# Designing an antibody Fv against an acyl carrier protein

The target is an acyl carrier protein from an unclassified Acidobacteriota bacterium, a member of the family that carries growing fatty acid chains between enzymes.

Target sequence: MSLEEKVIEAVAKVAKRKTGEVRLESSFDDLGMDSLDRVCLLFELEQAFDISIPETEAQGIQTVQDIITRLGPHLAPQGGAGRSS

The binder is an antibody Fv, made of a heavy and a light variable domain.

Starting design: VH: DVQLQESGPSLVKPSQTLSLTCSVTGDSITADFRSWIRKFPGNRLEYMGYVLGRRYTEYNPSLKSRISITRDTSKNQYYLDLNSVTTEDTATYYCANMTEGYWGQGTLVTVSA VL: DIVLTQSPATLSVTPGNSVSLSCRASQSVNNSLHWYQQKSHESPRLLIKAVSERLSGIPSRFSGSGSGTDFTLSINSVETEDFGMYFCQQTISFPLTFGGGTKLEIK

A model of the two together, with the target as the first chain:
């Protein structure tokens, strides 16, 4: 399963949406995610990728694409976002 | 049949630490927000904070460094420690799972000399 | 902190009549506004999540509406078990905050 697919699944789980309703350009506001949902997403990503996400890298994340762009280096090497993988 | 139950002292002296336990049955505490809320005389509710997993915590700024929320997954319990209490901390304290809407019965803690 | 202002503070009603309880936020909370009921000597009970989503087991006489900063809890045909305190709560921004409550009492 690709990095993008794993991230989309985590977002869909937290937002209580079907996977097909979540796209890279989806914003967390449009998905109806509140302050606790956003913390829950970080928790789910850390569990799914078995990592620890630095708080400084989590700031300013508003879309699914932001996760890939900003956290991708921390989520590698399990599928390498943003490089040929 | 999820149940949350608060336990701890009902009377605490000023300047001491208020320590409460939430015991959870019928659900695991490991994967969801575990919260403390208090209700002051006069029916004002204050959200105190939560713990999620091993490292996610947020505390109401009104409580600053006085508050600590911790957990013990082997006992399926989580805890409130509130330092340096004053009479203004007299309240009914609830543990709760806000996402599912489960609350404990609440425990009245009086802070008095 | 987002301040939630509930009005009226006390609402007296004869069973069978309908009422509306108001909650106003100091800034937009989008749809992250929830309603709790607390009866005497009981814990708060979540009634309505996300403005209008009734929880399982909540009677259909309870309904919620509004968006942004102005929200309403409506109770059609109040029953005697409905008397007690009602609180709104926002979760858009930490710290989570509650309104001051509306006491629903028998007229």
């Amino acid at each position: 399963m690709s990095l993008e697919e794993k991230v989309i699944e985590a977002v869909a789980k937290v937002a209580k949406r079907k996977t097909g309703e979540v796209r890279l350009e989806s914003s967390f506001d449009d998905l109806g995610m509140d302050s606790l949902d956003r913390v829950c997403l970080l928790f789910e990503l850390e569990q799914a990728f078995d990592i620890s996400i630095p708080e400084t890298e989590a700031q300013g994340i508003q879309t699914v694409q932001d996760i890939i762009t900003r956290l991708g280096p921390h989520l590698a090497p399990q599928g390498g976002a943003g490089r040929s993988s | 049949d999820v149940q949350l139950q608060e336990s701890g002292p009902s009377l605490v002296k000023p300047s001491q630490t208020l320590s409460l336990t939430c015991s959870v049955t019928g659900d695991s505490i490991t994967a969801d927000f575990r919260s403390w809320i208090r209700k002051f005389p006069g029916n004002r509710l204050e959200y105190m904070g939560y713990v999620l997993g091993r490292r996610y915590t947020e505390y109401n700024p009104s409580l600053k460094s006085r508050i600590s929320i911790t957990r013990d997954t082997s006992k399926n319990q989580y805890y409130l420690d509130l330092n340096s209490v004053t009479t203004e901390d007299t309240a009914t304290y609830y543990c709760a799972n806000m996402t599912e809407g489960y609350w404990g019965q609440g425990t009245l803690v009086t802070v008095s000399a | 902190d987002i301040v939630l202002t509930q009005s009226p503070a006390t609402l007296s009603v004869t069973p069978g009549n309908s009422v509306s309880l108001s909650c106003r936020a100091s800034q937009s909370v989008n749809n992250s506004l929830h309603w709790y009921q607390q009866k005497s000597h009981e814990s708060p009970r979540l009634l309505i999540k996300a403005v209008s989503e009734r929880l399982s087991g909540i009677p259909s006489r309870f309904s919620g509406s509004g968006s942004g900063t102005d929200f309403t809890l409506s109770i059609n045909s109040v029953e005697t078990e409905d008397f007690g305190m009602y609180f709104c709560q926002q979760t858009i921004s930490f710290p989570l905050t509650f309104g001051g409550g509306t006491k629903l009492e028998i007229k």

The site on the target is largely helical. L36, V39, C40, L42 and F43 form a hydrophobic patch, with D34 and S35 at one end and E46 at the other. At the start, heavy F33, Y50, L52 and Y56 cover the patch, heavy R55 and Y56 reach target E46, and light T91 and I92 meet the end around target D34.

All structures and changes in binding here are predicted, and none is measured. Each candidate is built on the best design so far, called the template, and compared with it. Numbering runs sequentially along each chain and follows no antibody scheme. Binder residues are marked heavy or light.

## Candidate 1

After E to L at heavy position 58 and T to V at light position 91, how well does the Fv bind? Probably far less well than before, so the template stays.

Light T91, in CDR-L3, hydrogen-bonds to target D34. Valine has nearly the same shape and keeps the backbone hydrogen bonds with target S35, but it offers D34 only a nonpolar surface. Heavy position 58, in CDR-H2, loses a faint contact with target V39. Depriving a carboxylate of its partner is a plausible cost, although the substitutions are not tested separately.

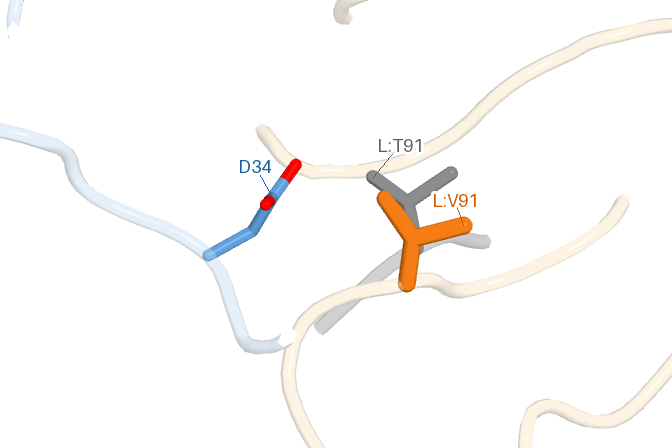
T to V at light position 91 beside target D34, with the old side chain gray, the new one orange and target residues blue. Dashes in these pictures mark polar contacts in a single prediction; some don't hold up in repeat predictions, and the text doesn't count them.

## Candidate 2

Is the candidate with T to Q at heavy position 99 and T to S at light position 91 predicted to be better, worse or tied? Better, and it becomes the template.

Serine keeps a hydroxyl, and light S91 retains both the hydrogen bond to target D34 and the backbone bonds with S35. In CDR-H3, heavy T99 has no lasting contact, whereas the longer glutamine just reaches target L36. Either substitution, or both, could account for the gain.

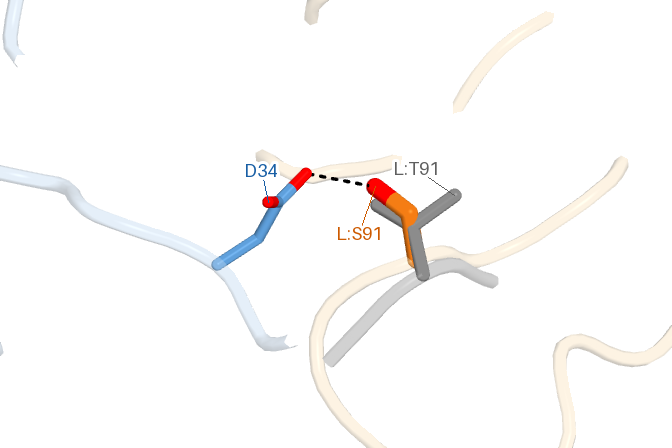
T to S at light position 91, shown with target D34.

## Candidate 3

Would I to V at light position 92 let the Fv outcompete the template? Plausibly not, as they are predicted to be evenly matched. The template stays.

Light I92 rests against target D34 and forms a backbone hydrogen bond with S35. The shorter valine gives up the packing but keeps the bond, which suggests that this packing contributes little.

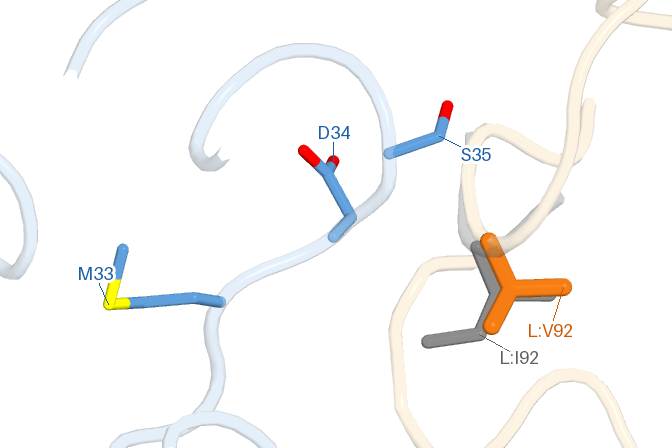
I to V at light position 92, shown with target M33, D34 and S35.

## Candidate 4

How well does the Fv bind after F to W at heavy position 33 and L to F at heavy position 52? Probably much less well, and neither is kept.

Heavy F33, in CDR-H1, lies against target L36, V39 and C40, but tryptophan holds on to L36 alone. In CDR-H2, heavy F52 keeps the leucine's contacts with target V39 and F43 and adds C40, while heavy R55 gains a hydrogen bond to target S52. Enlarging both side chains over the same helix may crowd the fit, though the blame cannot be divided.

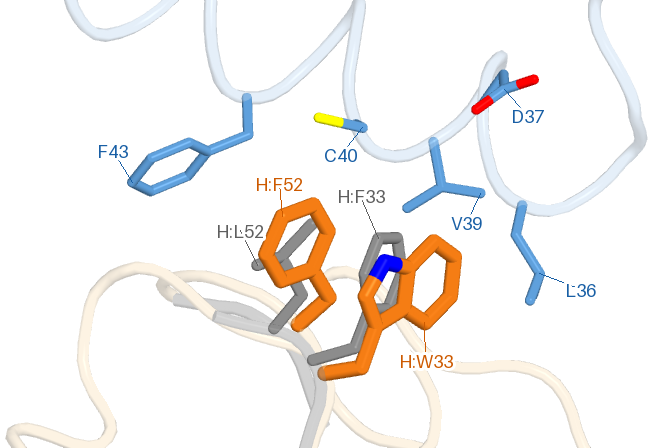
F to W at heavy position 33 and L to F at heavy position 52, shown with target L36, D37, V39, C40 and F43.

## Candidate 5

Does S to D at light position 32 make predicted binding better, worse or the same? Worse, so the serine stays.

Light S32, in CDR-L1, only grazes target D34. Aspartate presses against that residue, bringing negative charges together, and light I92 loses its contact with D34. Repulsion between the carboxylates is the likely explanation.

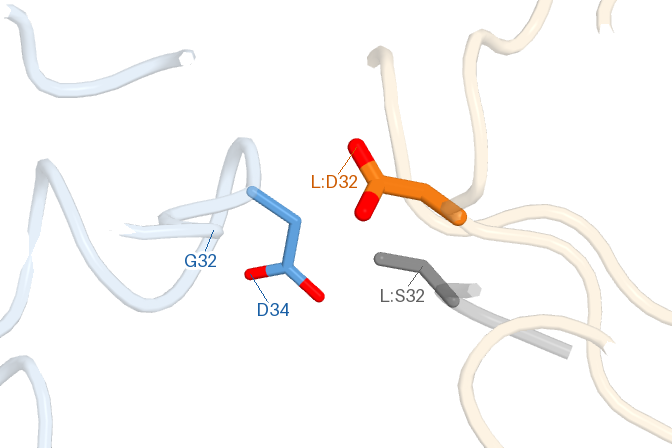
S to D at light position 32, shown with target G32 and D34.

## Candidate 6

Would the candidate with R to N at heavy position 54 beat the template to the target? Plausibly not, since the prediction puts them level. The template is unchanged.

Neither side chain makes a lasting contact from this CDR-H2 position. A positive charge might seem useful against an acidic protein, but this one has no steady partner and appears dispensable.

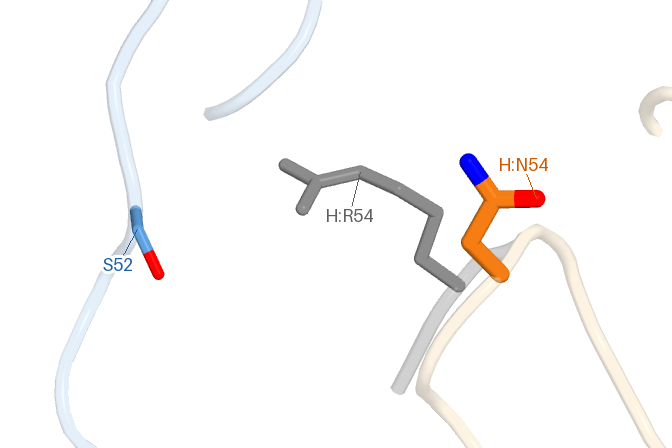
R to N at heavy position 54, shown with target S52.

## Candidate 7

With R to Y at heavy position 55 and S to Y at light position 32, how well does the Fv bind? Probably far less well, and both are dropped.

Heavy R55 forms a salt bridge with target E46 and a hydrogen bond to the backbone of I53. Tyrosine there loses touch with the target. Light Y32, by contrast, lies along target G32, M33 and D34 and hydrogen-bonds to D29 and the M33 backbone, while light I92 slips off D34. The lost arginine contacts are the likelier cause, though this pair alone cannot establish that.

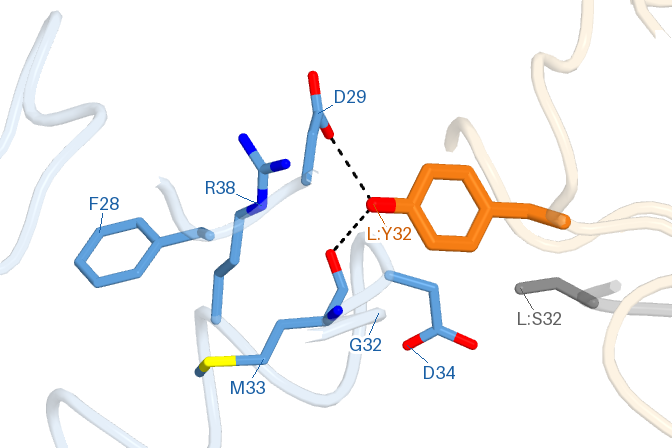
S to Y at light position 32, shown with target F28, D29, G32, M33, D34 and R38.

## Candidate 8

Is Y to M at heavy position 56, together with S to K at light position 91, expected to be better, worse or a tie? Much worse, so the template stands.

Heavy Y56, in CDR-H2, spreads across target V39, L42, F43 and E46 and hydrogen-bonds to E46. Methionine, with neither ring nor hydroxyl, keeps only L42 and F43. Light K91 trades the serine's hydrogen bond for a salt bridge with target D34 and preserves the backbone bonds with S35, and heavy Q99 settles against L36. These gains do not rescue the pair. The missing tyrosine may be responsible, but the long lysine could also fit poorly.

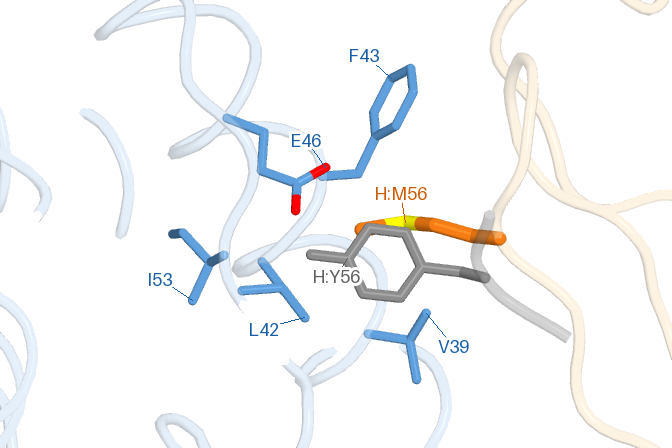
Y to M at heavy position 56, shown with target V39, L42, F43, E46 and I53.

## Candidate 9

Would Y to V at heavy position 56 with I to A at light position 92 outcompete the template? No, it is predicted to lose by a wide margin and is set aside.

Heavy V56 only brushes target V39, abandoning L42, F43 and E46, and heavy R55 loses its bond to the I53 backbone. Light A92 loses its packing against target D34 and its backbone bond with S35. Both ends of the interface thin out together, so either could contribute.

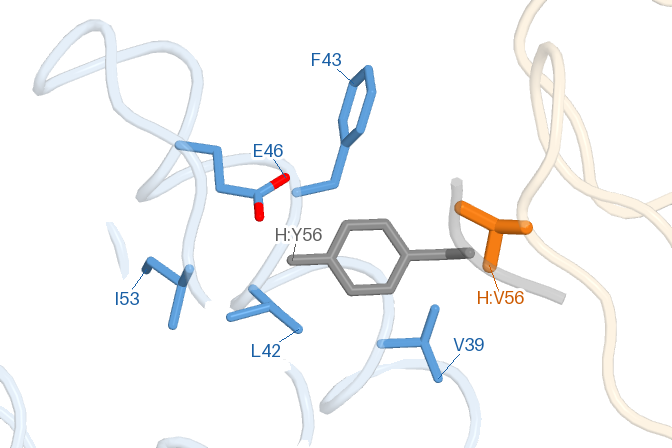
Y to V at heavy position 56, shown with target V39, L42, F43, E46 and I53.

## Candidate 10

After S to N at light position 93, how well does the Fv bind? Probably about as well as before, and the template stays.

Both small polar residues merely skim target S35 from CDR-L3. Light I92 loses its packing against target D34 with no evident cost, as in candidate 3.

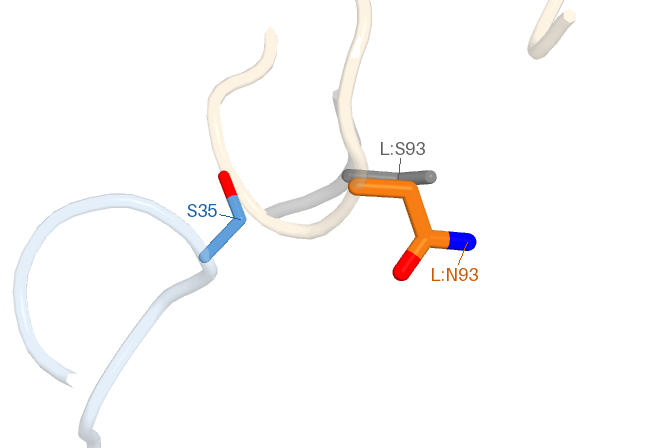
S to N at light position 93, shown with target S35.

## Candidate 11

Does the pairing of R to Q at heavy position 55 and Y to T at heavy position 56 come out better, worse or tied in prediction? Far worse, and neither is carried forward.

Neutral heavy Q55 loses the salt bridge with target E46 and the bond to the I53 backbone. Heavy T56 has a hydroxyl but seems too short to use it, and only grazes target V39. Neither position now engages E46. Heavy A31 also leaves target F43, and light I92 leaves D34. Losing so much around E46 and F43 plausibly explains the drop.

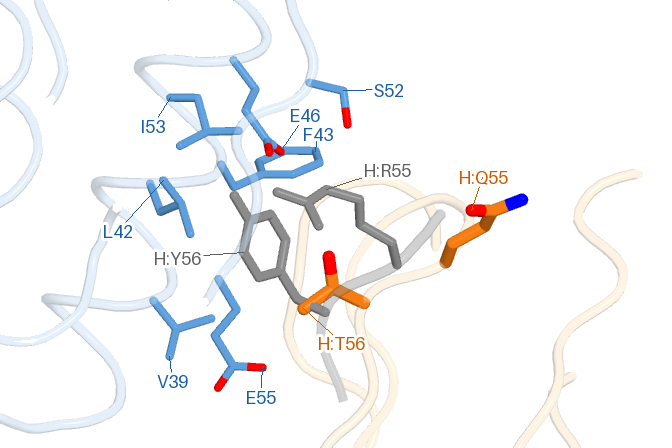
R to Q at heavy position 55 and Y to T at heavy position 56, shown with target V39, L42, F43, E46, S52, I53 and E55.

## Candidate 12

Would L to M at heavy position 52 win the target from the template? No, it is predicted to lose, so the leucine stays.

Heavy L52 touches both target V39 and F43, which lie a helical turn apart. Methionine keeps only F43. Both side chains are hydrophobic and similar in size, so the branched shape of leucine probably suits this spot better than a flexible, unbranched chain.

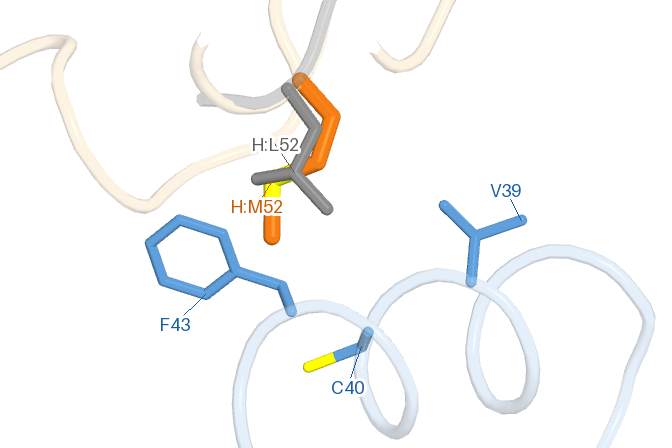
L to M at heavy position 52, shown with target V39, C40 and F43.

## Candidate 13

How well does the Fv bind after F to L at heavy position 33? Probably better than before, and this becomes the template.

Heavy L33 keeps target L36 and C40 but gives up V39, and light I92 loses its packing against D34. Meanwhile heavy L52 extends to target C40, and heavy Q99 rests against L36 and hydrogen-bonds to D37. The smaller side chain may let neighbouring loops settle closer to the helix. That reading also fits the poor showing of the tryptophan-containing candidate 4.

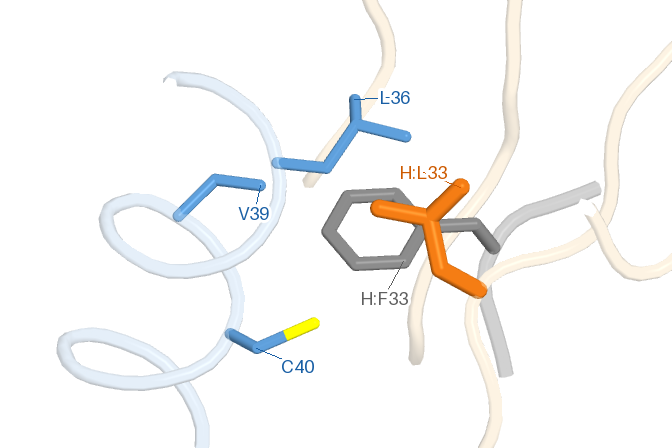
F to L at heavy position 33, shown with target L36, V39 and C40.

## Candidate 14

Is the candidate with S to Y at light position 32 and F to L at light position 94 predicted to be better, worse or tied? Tied, so the template stays.

Where serine only grazes target D34, light Y32 covers D29, G32, M33 and D34 and hydrogen-bonds to D29, R38 and the M33 backbone. In CDR-L3, light L94 exchanges a faint touch on target S35 for packing against L36. Heavy L33 also gains target V39, and heavy M98 gains L36. The contacts do not explain why this broader interface brings no advantage.

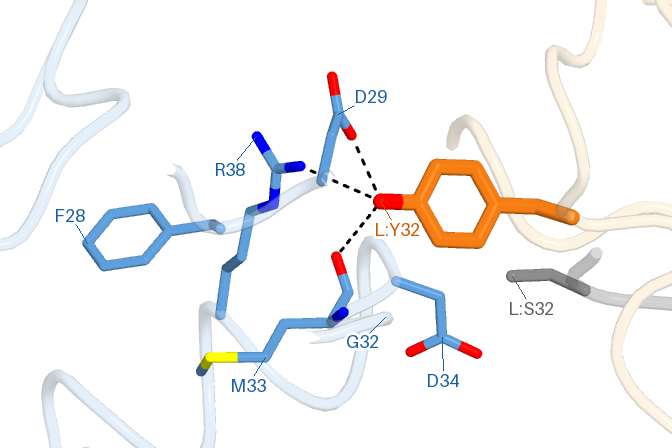
S to Y at light position 32, shown with target F28, D29, G32, M33, D34 and R38.

## Candidate 15

Would D to K at heavy position 32 with S to E at light position 93 outcompete the template? Plausibly not, as they look evenly matched in prediction. Neither is kept.

Heavy position 32, in CDR-H1, stays clear of the target with either charge, and light E93 skims target S35 just as serine does. Heavy E100 loses its salt bridge with target K16 without a net penalty. Both substituted positions seem peripheral enough to tolerate a change of charge.

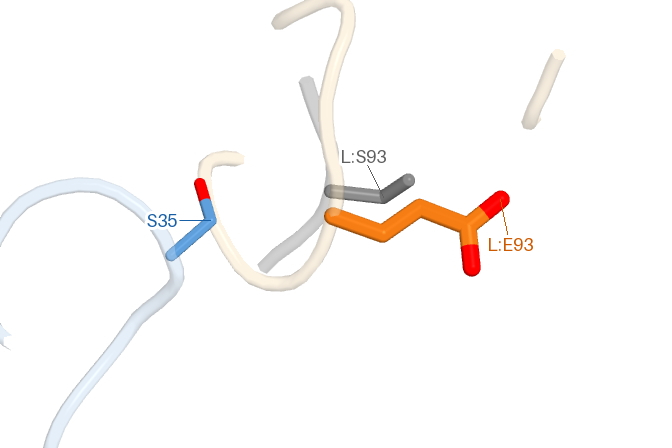
S to E at light position 93, shown with target S35.

## Candidate 16

After L to F at heavy position 52 and Y to W at heavy position 56, how well does the Fv bind? Probably less well, and the template stands.

Heavy F52 touches target V39, C40 and F43, just as leucine does. Heavy W56 keeps V39, L42 and the packing and hydrogen bond with E46, but loses F43. Heavy L33 shifts from target C40 to V39, and the salt bridge between heavy E100 and target K16 disappears. The larger rings may disturb a close fit. The drop is milder than in the other candidates that replace heavy Y56, perhaps because the bond to E46 survives, though the accompanying substitutions differ.

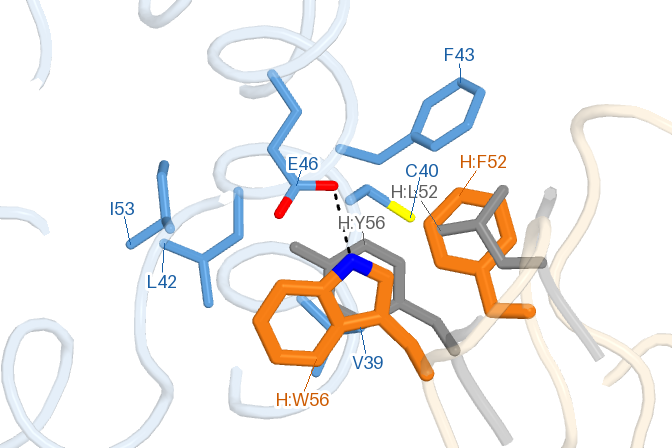
L to F at heavy position 52 and Y to W at heavy position 56, shown with target V39, C40, L42, F43, E46 and I53.

## Candidate 17

Is S to Y at light position 32, on its own, expected to be better, worse or a tie? A tie, and the serine stays.

Light Y32 again lies over target D29, G32, M33 and D34, with hydrogen bonds to D29, R38 and the M33 backbone. Heavy Q99 adds a hydrogen bond to D34. Such polar contacts may only repay the cost of displacing water. Since this tyrosine appears harmless alone, the loss in candidate 7 more likely comes from replacing heavy R55, although that template differs.

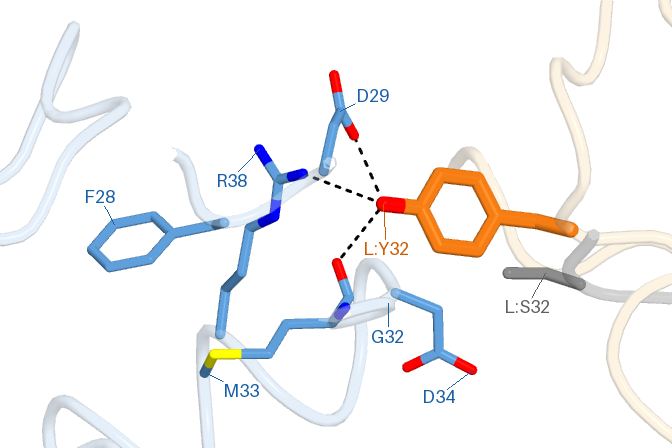
S to Y at light position 32, shown with target F28, D29, G32, M33, D34 and R38.

## Candidate 18

Would E to Y at heavy position 58 outcompete the template? Plausibly not, because they are predicted to be about equal. The template stays.

Neither residue holds a contact with the target. Heavy Y56 gains target E55 and light F94 gains S35 and L36, while heavy Y50 loses L36 and heavy R55 loses its bond to the I53 backbone. These shifts may cancel out. The glutamate seems dispensable, which points tentatively to light V91 as the problem in candidate 1.

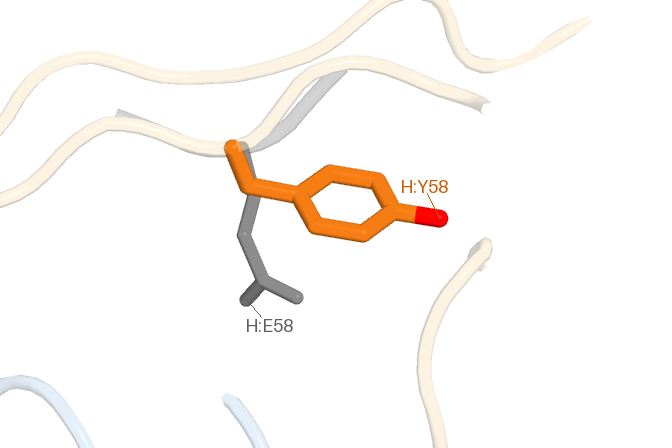
E to Y at heavy position 58, with no target residue near enough to be drawn.

## The resulting design

The best design overall is candidate 13. It carries F to L at heavy position 33, T to Q at heavy position 99 and T to S at light position 91. It is predicted to bind better than the starting design, and its interface is modelled with confidence.

Final design: VH: DVQLQESGPSLVKPSQTLSLTCSVTGDSITADLRSWIRKFPGNRLEYMGYVLGRRYTEYNPSLKSRISITRDTSKNQYYLDLNSVTTEDTATYYCANMQEGYWGQGTLVTVSA VL: DIVLTQSPATLSVTPGNSVSLSCRASQSVNNSLHWYQQKSHESPRLLIKAVSERLSGIPSRFSGSGSGTDFTLSINSVETEDFGMYFCQQSISFPLTFGGGTKLEIK

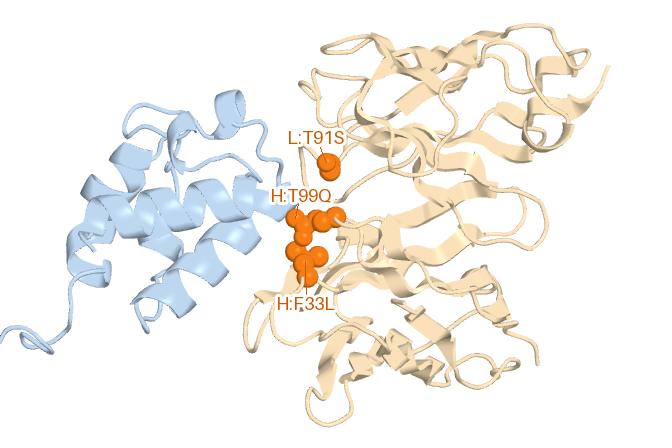
The whole final complex, with the target pale blue, the binder pale orange and the side chains that differ from the start as orange spheres.

## What this target wants from a binder

Over the target's hydrophobic patch, the predictions favor leucines at heavy positions 33 and 52, which together cover L36, V39, C40 and F43. Heavy A31, heavy Y50 and light L96 add to that cover, but are not varied here. Heavy Q99 suits the patch's edge, touching target L36 and hydrogen-bonding to D37, though its own contribution is not isolated.

At target E46, they favor a long, positive arginine at heavy position 55 and a tyrosine at heavy position 56, which combines broad packing with a hydrogen bond. Every candidate replacing either fares worse, although each carries more than one substitution. At target D34 and S35, they favor a small hydroxyl side chain at light position 91, along with its backbone hydrogen bonds.

The predictions argue against aspartate at light position 32, methionine at heavy position 52 and, less directly, larger rings at heavy positions 33 and 52. Heavy positions 32, 54 and 58 and light position 93 look tolerant, and the extra contacts of a tyrosine at light position 32 bring no predicted gain.